# Reading a nanobody interface on an AraC family regulator

## The covered surface

The surface in question is a patch of helices and loops on an AraC family transcriptional regulator from Leyella stercorea, and the binder lying across it is a nanobody. AraC family proteins control gene transcription in bacteria. Nothing here has been tested at the bench: the structures, and every effect on binding, are a model's predictions.

Target sequence: MMKKLFFNTIQEFNDFIGVETLHPLVSIARVENTSPIQEAVHHYGLYALFLKENKGCKLSYGRTEYDFDEMTVTSFAPGQSIKVEPNPGVPLAKYTVLAFHPELLNRTQLGKNISRYEFFDYTSNEALHLSAAEVNIFRDVLSMISQELEHPIDRHSRELIVSNIELLLNYCLRFYDRQFITREEINHSVVKKFISLLDEYIAQKAEREGLITSNNYFRLRNLNYLVITMSTIKCAS

Starting binder sequence: QVQLVESGGGLVQAGGSLRLSCAASGFTVGDYSMYWYRQAPGKEREWVAAIFRNSDYTEYADSVKGRFTISRDNAKNTVYLQMNSLKPEDTAVYYCYVGKKKPYWGQGTQVTVSA

Co-folded model of the target and the binder:
């Protein structure tokens, strides 16, 4: 029987990851544990953002692979369920997580506008991939929240924490806009370059051998379009 | 060994009051944030009140703000929840909690508010 875990309070989440509860409605934690991931379904009654370090990533382009590491953000909202599976032989990812309960946002401007952050509605298929500069910004804002939780909690703490969460979410909107624009620009540039090279190759071969018909030309061109657009990124963690 | 023991639950009419106690052993209550949670039949457990470590600052869930008061007595190593103007929707098992790196819960105390 598959295990089910429920994160309906910050305390439940903190008990799972093994950290002290400093605030009943918000948590920030760095997790570097080596405990094996157990198969389970995680049910979220919280908002959560995970800044994950992904090692051993590979980009496949044509017949060539390129190794790299990356930082990603995945986000969850109340009502979402996620199946978590072990991935044997893969190093456990290190992450920093910000989690907060919907009640934190009651009677705040962020609470009124939370639906604007559409990335909470994405399935887990659209992780946010951060540049090094963007990671620094993300960590700086997380640090402000962390410092407030370390500070003695007082009557100003909720407003300061919510303001920094709103700032973080606004940066995530900007980063997603950059990710979609960059992806489109890269795809366009790569496709143009590849088609130009393919046209040159086909023209040289047709001139030399007389073997390329117009039908074969279009098939070769369309097939190479598909190869470019089907390039994938795979990460070990 | 860390132990939390709740007491003071019972049956009360709407509009009445109760005072819950959480006696702690194995640690000093002033050094850690202390919390009350409750769970009504068929519902998820929910946070009720917090008193923060090294201070007298408190916070409350919206549903109880103005009616409930959390406090602590360091001499008795005990945390209290004073519940006033009780409503039938306050009916639940109330739990005391401290979230050290290992979680510690009390056994719970039943509060029943009749209409």

Residues are numbered in order along each chain, not by an antibody scheme.

The modelled patch has three parts. One is the target's Asn8, Thr9, Gln11 and Asp15, which meet the binder's Tyr37, Glu44, Tyr97, Pro103 and Trp105. The second is the target loop from Glu20 to Leu25, which faces Tyr35, Trp47, Ala50, Phe52, Arg53 and Gly99. In the third, the target's Ile153, Asp154 and Arg155 lie against Tyr57, while the binder's Asp62 forms a salt bridge with Arg107 and hydrogen bonds with Glu103 and Asn106.

## Around the Glu20–Leu25 loop

What happens when Y35R in CDR1 and Y57E in CDR2 are made together? Predicted affinity falls sharply, and the running best remains the starting design. Tyr35 packs on the target's Thr21 and Pro24 and its side chain hydrogen-bonds to Thr21's backbone; Tyr57 packs on Ile153, Asp154 and Arg155. The model cannot place the variant reliably, so its new contacts are unknown. Both substitutions remove an aromatic ring, which may be the cost, but the pair cannot say which matters more.

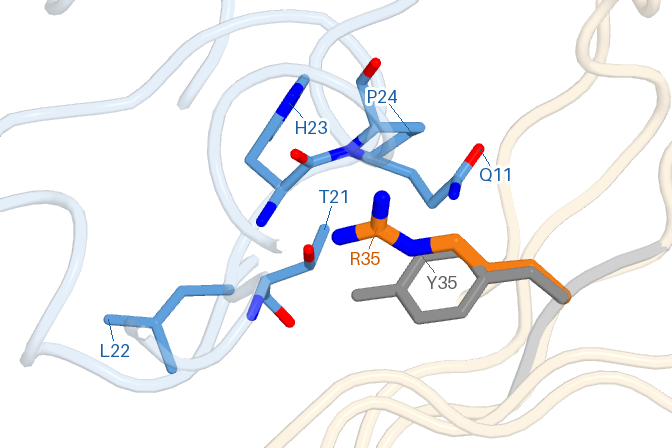
Y35R laid onto the earlier design's pose: old side chain gray, new one orange, and the target's Gln11, Thr21, Leu22, His23 and Pro24 blue. Throughout, dashed lines are the polar contacts of just the one model drawn; the description keeps to bonds found in a majority of the models.

How does the starting design respond to A50L in CDR2 with P103K in CDR3? This candidate is far less likely to bind, by the model, and is dropped. Ala50 packs on the target's Pro24, and Pro103 on its Asp15. No dependable pose exists for the new pair. Leucine's extra bulk may crowd the space beside Pro24, though the lysine could equally be at fault.

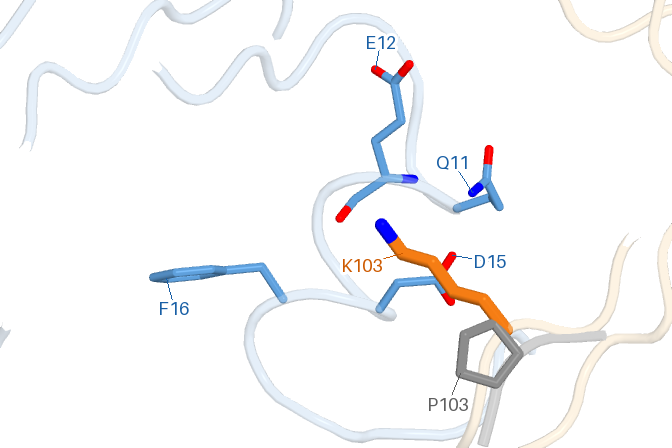
P103K laid onto the earlier design's pose, with the target's Gln11, Glu12, Asp15 and Phe16.

Can CDR1 take S33E? The predicted effect is strongly negative, and the running best is unchanged. Ser33 makes only slight contact with the target's Thr21 and Leu22, and the model offers no trustworthy position for Glu33. Glutamate is much larger than serine, so a shortage of room is a plausible reason.

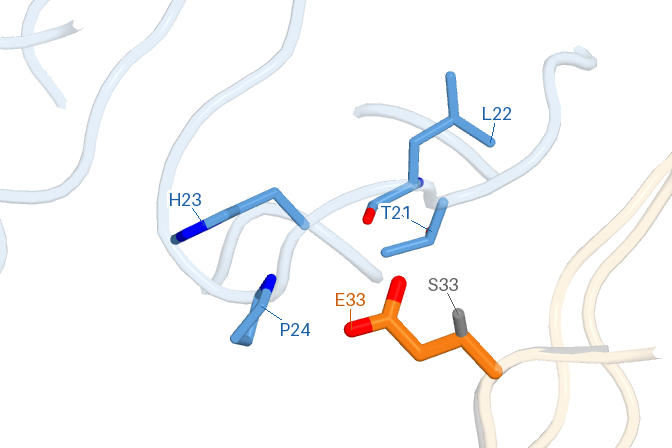
S33E laid onto the earlier design's pose, with the target's Thr21, Leu22, His23 and Pro24.

What does R53P do in CDR2? It is predicted to weaken binding greatly, so Arg53 stays. In the starting model, Arg53 forms a salt bridge with the target's Glu20. Proline carries no charge to replace it, which probably contributes to the loss; the variant's own pose is too uncertain to read.

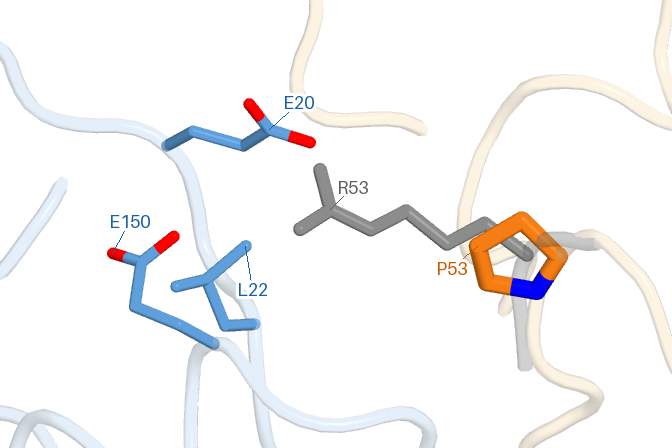
R53P laid onto the earlier design's pose, with the target's Glu20, Leu22 and Glu150.

And Y57I, on its own? Predicted affinity drops by a large margin, and the candidate is set aside. Here position 57 is isolated: the tyrosine that packs on the target's Ile153, Asp154 and Arg155 is replaced by a greasy but non-aromatic side chain. The model settles on no clear pose. The loss suggests that hydrophobicity without a ring is not enough here.

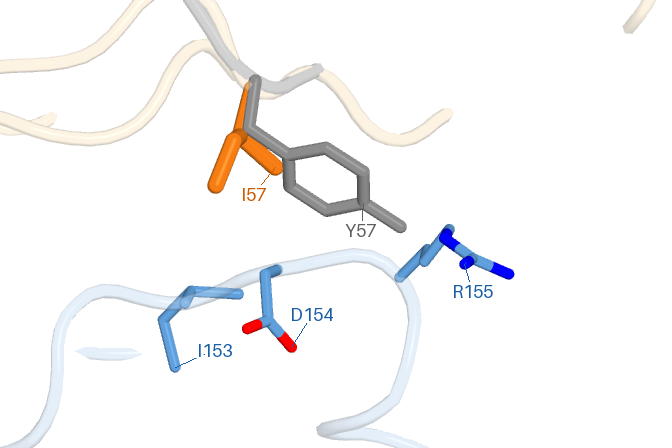
Y57I laid onto the earlier design's pose, with the target's Ile153, Asp154 and Arg155.

What if S33I in CDR1 is joined by G99K in CDR3? By the model, binding becomes far less likely, and neither substitution is kept. Ser33 lightly touches the target's Thr21 and Leu22, while Gly99 shares a backbone-to-backbone hydrogen bond with Thr21. The new arrangement cannot be read with confidence. Both replacements are much bulkier than the originals, so crowding may be to blame, but their effects are not separated.

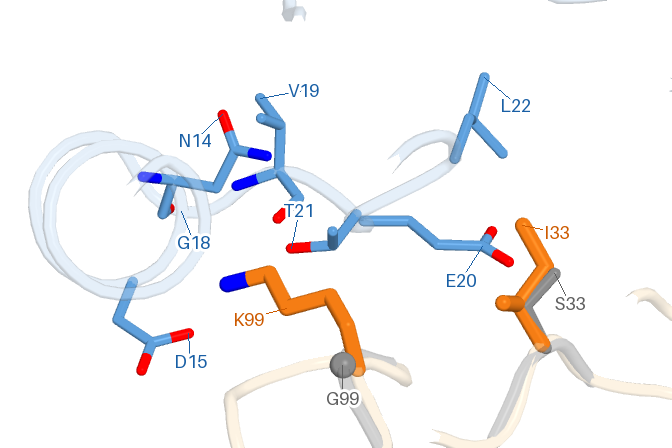
G99K and S33I laid onto the earlier design's pose, with the target's Asn14, Asp15, Gly18, Val19, Glu20, Thr21 and Leu22.

## Elsewhere in CDR2 and CDR1

What does S55T change in CDR2? The predicted effect is positive, and S55T joins the running best. Ser55 has no steady contact with the target, whereas Thr55 lightly touches its Ile153. Threonine's additional methyl group may help there, though so slight a contact is a thin explanation.

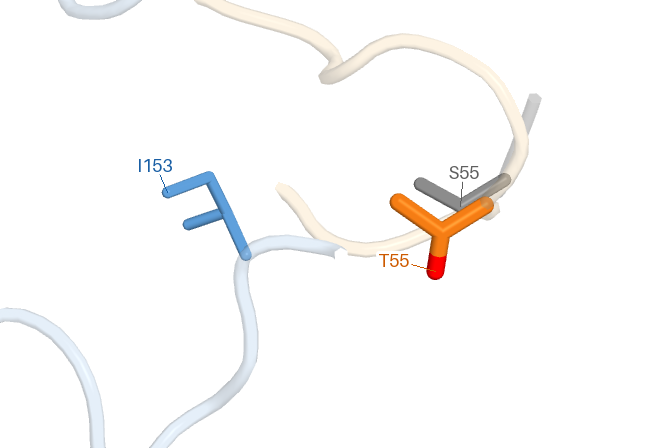
S55T, with the target's Ile153.

With Thr55 in place, what do G30S in CDR1 and T58A in CDR2 do together? They are predicted to strengthen binding, and both are carried forward. Neither position has a steady target contact before or after, so the contacts do not explain the gain, nor can it be assigned to one of the two.

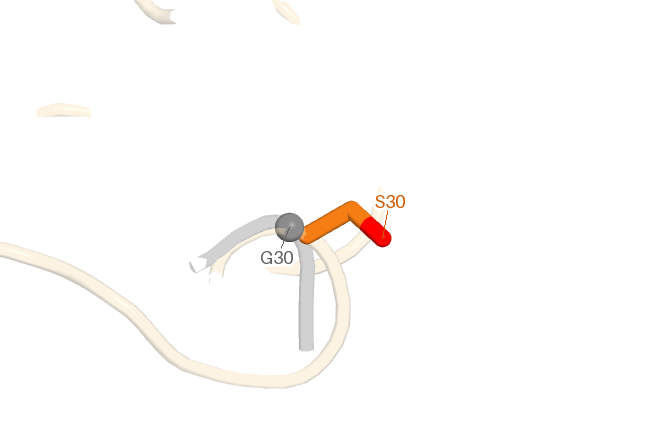
G30S, with no target residue close enough to be drawn.

## From Tyr35 across to CDR3

Now the running best carries G30S, S55T and T58A. How does it fare with Y35T? Predicted affinity falls steeply, and Tyr35 is retained. This candidate isolates the CDR1 tyrosine that packs on the target's Thr21 and Pro24 and hydrogen-bonds to Thr21's backbone. No reliable pose emerges for Thr35. Threonine also has a hydroxyl group, but it is smaller and has no ring, a likely reason for the loss.

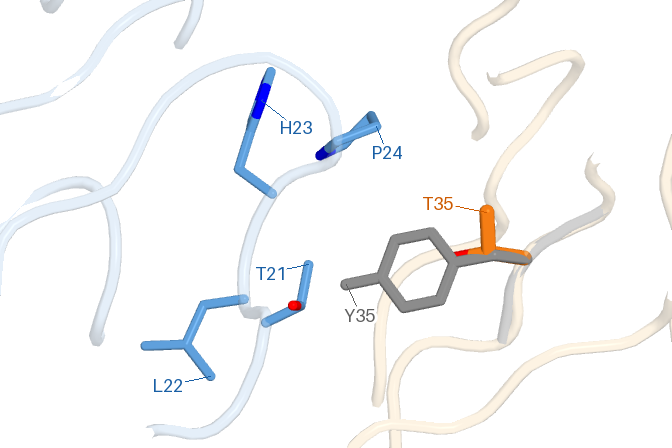
Y35T laid onto the earlier design's pose, with the target's Thr21, Leu22, His23 and Pro24.

What follows from Y97D and G99A, both in CDR3? The candidate is much less likely to bind, by the model, and the running best stands. Tyr97 packs on the target's Gln11 and hydrogen-bonds to Asp15; Asp97 only grazes Gln11, and the bond is gone. Position 99 keeps its slight contacts with Glu20 and Thr21. Placing a negative charge near Asp15 may well hurt, though G99A cannot be cleared on this evidence.

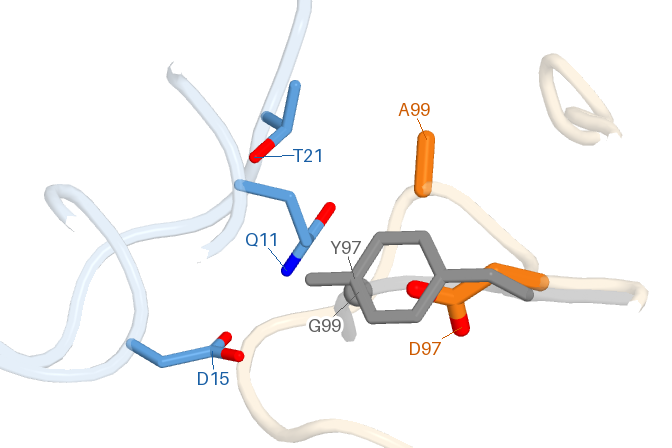
Y97D and G99A, with the target's Gln11, Asp15 and Thr21.

Does Y57K in CDR2, paired with K100Q in CDR3, fare any differently? The predicted effect is negative and large, so both original residues stay. Tyr57 again packs on the target's Ile153, Asp154 and Arg155, and Lys100 lightly touches Glu20. The variant's pose is unclear. Lysine lacks tyrosine's ring, which fits the loss seen with Y57I alone, but K100Q may add to the damage.

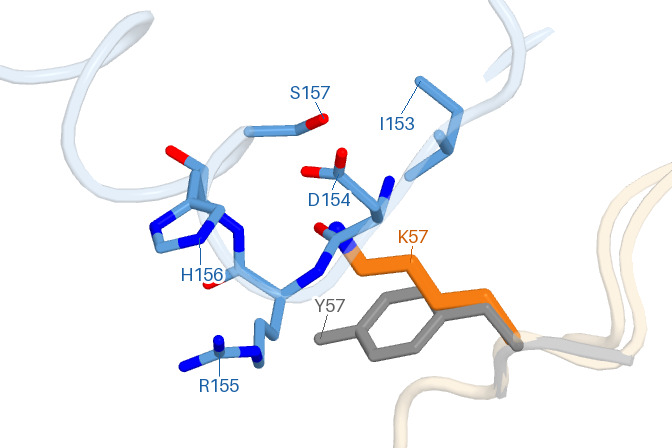
Y57K laid onto the earlier design's pose, with the target's Ile153, Asp154, Arg155, His156 and Ser157.

How about two arginines, S33R in CDR1 and P103R in CDR3? Together they are predicted to weaken binding severely, and neither is adopted. Ser33 just brushes the target's Leu22, and Pro103 packs on Asp15; where the arginines would settle is uncertain. Arginine's size may be a problem at position 33, as glutamate's may have been, but the share owed to P103R is unknown.

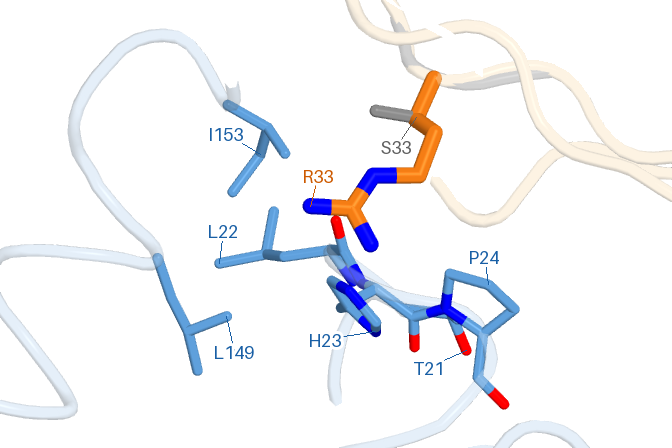
S33R laid onto the earlier design's pose, with the target's Thr21, Leu22, His23, Pro24, Leu149 and Ile153.

What does reversing a charge in CDR3 with K102E do? Predicted affinity holds about level, and the running best keeps Lys102. Neither the lysine nor the glutamate has a steady contact with the target, which probably explains why the swap matters so little.

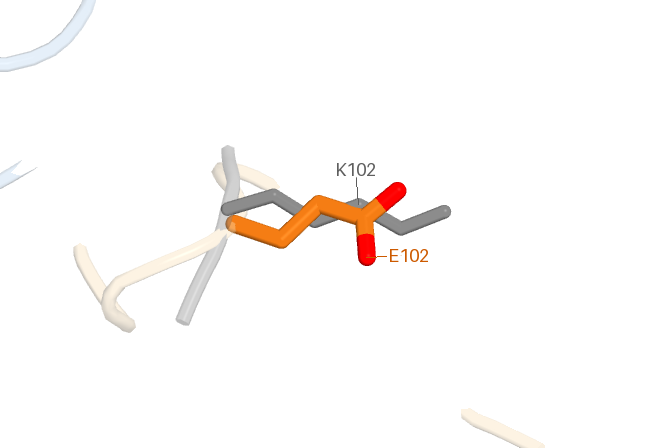
K102E, with no target residue close enough to be drawn.

## Phe52 and its surroundings

What do F52Y and T55S, both in CDR2, do as a pair? The predicted effect is close to neutral, and the running best stays as it is. Tyr52 keeps Phe52's packing on the target's His23, Pro24 and Ile153 and adds a hydrogen bond to His23. Ser55 still touches Ile153 lightly, and the binder's Arg53 gains a hydrogen bond to Glu150's backbone. The preserved aromatic packing may be why little is lost, yet the added bonds bring no predicted gain.

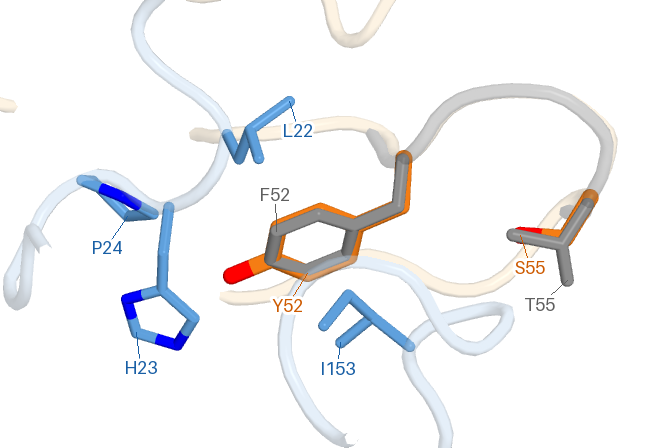
F52Y and T55S, with the target's Leu22, His23, Pro24 and Ile153.

What about F52S in CDR2 with Y97H in CDR3? Binding is less likely, by the model, and the candidate is not kept. Ser52 still packs on the target's Ile153 and hydrogen-bonds to its backbone, but loses His23 and Pro24. His97 still packs on Gln11 without the bond to Asp15. Arg53 gains a hydrogen bond to Glu150's backbone and packing on Pro152, evidently not enough to compensate. Serine's small size may explain part of the loss; the share due to Y97H is open.

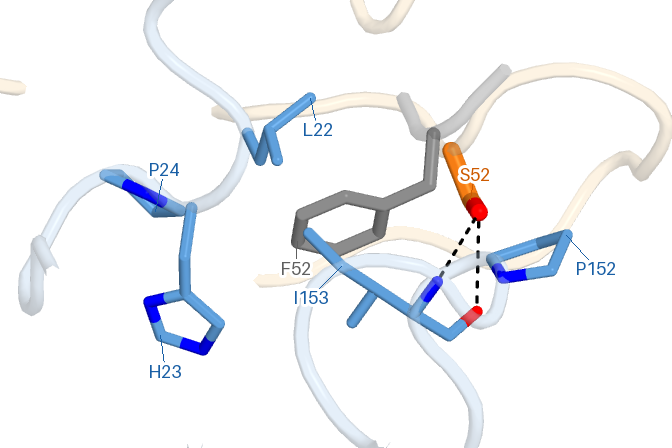
F52S, with the target's Leu22, His23, Pro24, Pro152 and Ile153.

What if F52I and Y57F are made together in CDR2? Predicted affinity falls far, and both original aromatics stay. Phe52 packs on the target's His23, Pro24 and Ile153, and Tyr57 on Ile153, Asp154 and Arg155. No firm pose is available. Isoleucine gives up the ring at 52, a possible cause, while phenylalanine keeps one at 57, so Y57F's part is unclear.

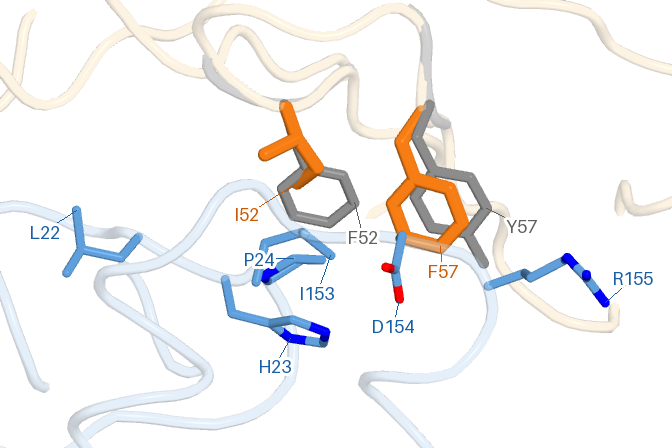
F52I and Y57F laid onto the earlier design's pose, with the target's Leu22, His23, Pro24, Ile153, Asp154 and Arg155.

And F52H, alone? It is predicted to weaken binding, plainly though not drastically, so Phe52 remains. His52 still packs on the target's His23 and Ile153 but loses Pro24, even as the binder's Glu59 gains a hydrogen bond to His23. Histidine is aromatic but more polar than phenylalanine, which may suit Pro24 less well.

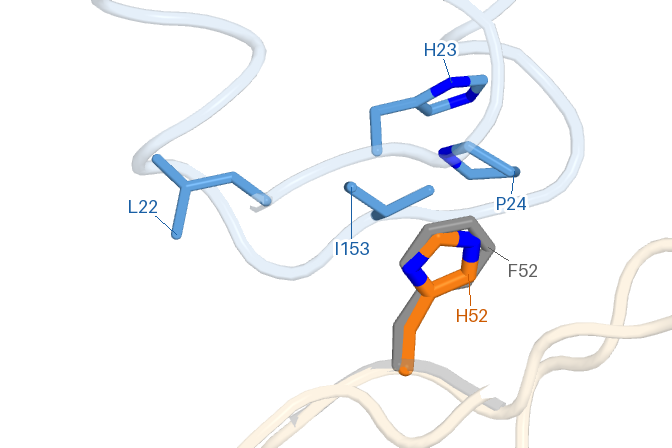
F52H, with the target's Leu22, His23, Pro24 and Ile153.

## The final design

The overall best is the starting nanobody with G30S, S55T and T58A. Its predicted affinity is far above the start's, although the model is only moderately confident in the interface.

Final binder sequence: QVQLVESGGGLVQAGGSLRLSCAASGFTVSDYSMYWYRQAPGKEREWVAAIFRNTDYAEYADSVKGRFTISRDNAKNTVYLQMNSLKPEDTAVYYCYVGKKKPYWGQGTQVTVSA

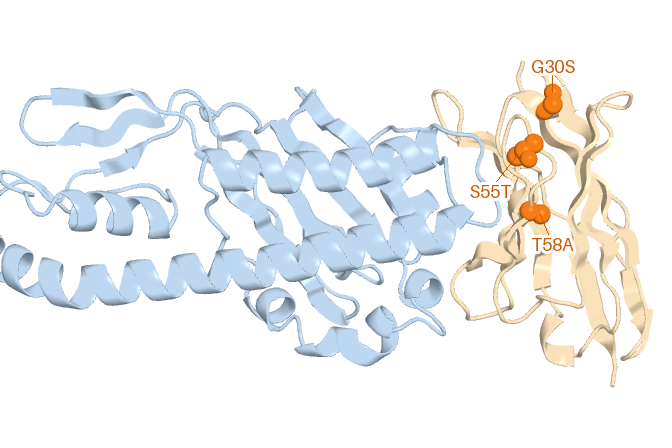
The whole final complex, target pale blue and binder pale orange, with the side chains that differ from the start as orange spheres.

## What this surface wants from a binder

The predictions favor aromatic side chains at three CDR positions. Tyr35 suits the target's Thr21 and Pro24, and Tyr57 suits Ile153 to Arg155; single substitutions at each bring large predicted losses. At 52, phenylalanine is favored over histidine, and tyrosine appears tolerable, though it was tried only alongside T55S. Tyr97, which meets Gln11 and Asp15, also looks worth keeping, with less certainty because its replacements always came with others.

Position 33 favors a small residue: glutamate alone is costly, and isoleucine and arginine fail in pairs. Keeping Ala50, Gly99 and Pro103 is the cautious choice, since their substitutions were never isolated. Arg53 is favored over proline, but its salt bridge with Glu20 appears in the starting model and not in the final one, so its exact role is unsettled.

Away from the main contacts, the predictions allow more freedom. Lys102 tolerates a charge reversal, and the gains come from small changes at 30, 55 and 58 with little or no direct contact. What the predictions advise against is trading the central aromatics for charged or small side chains, or counting on a new hydrogen bond to repay lost packing.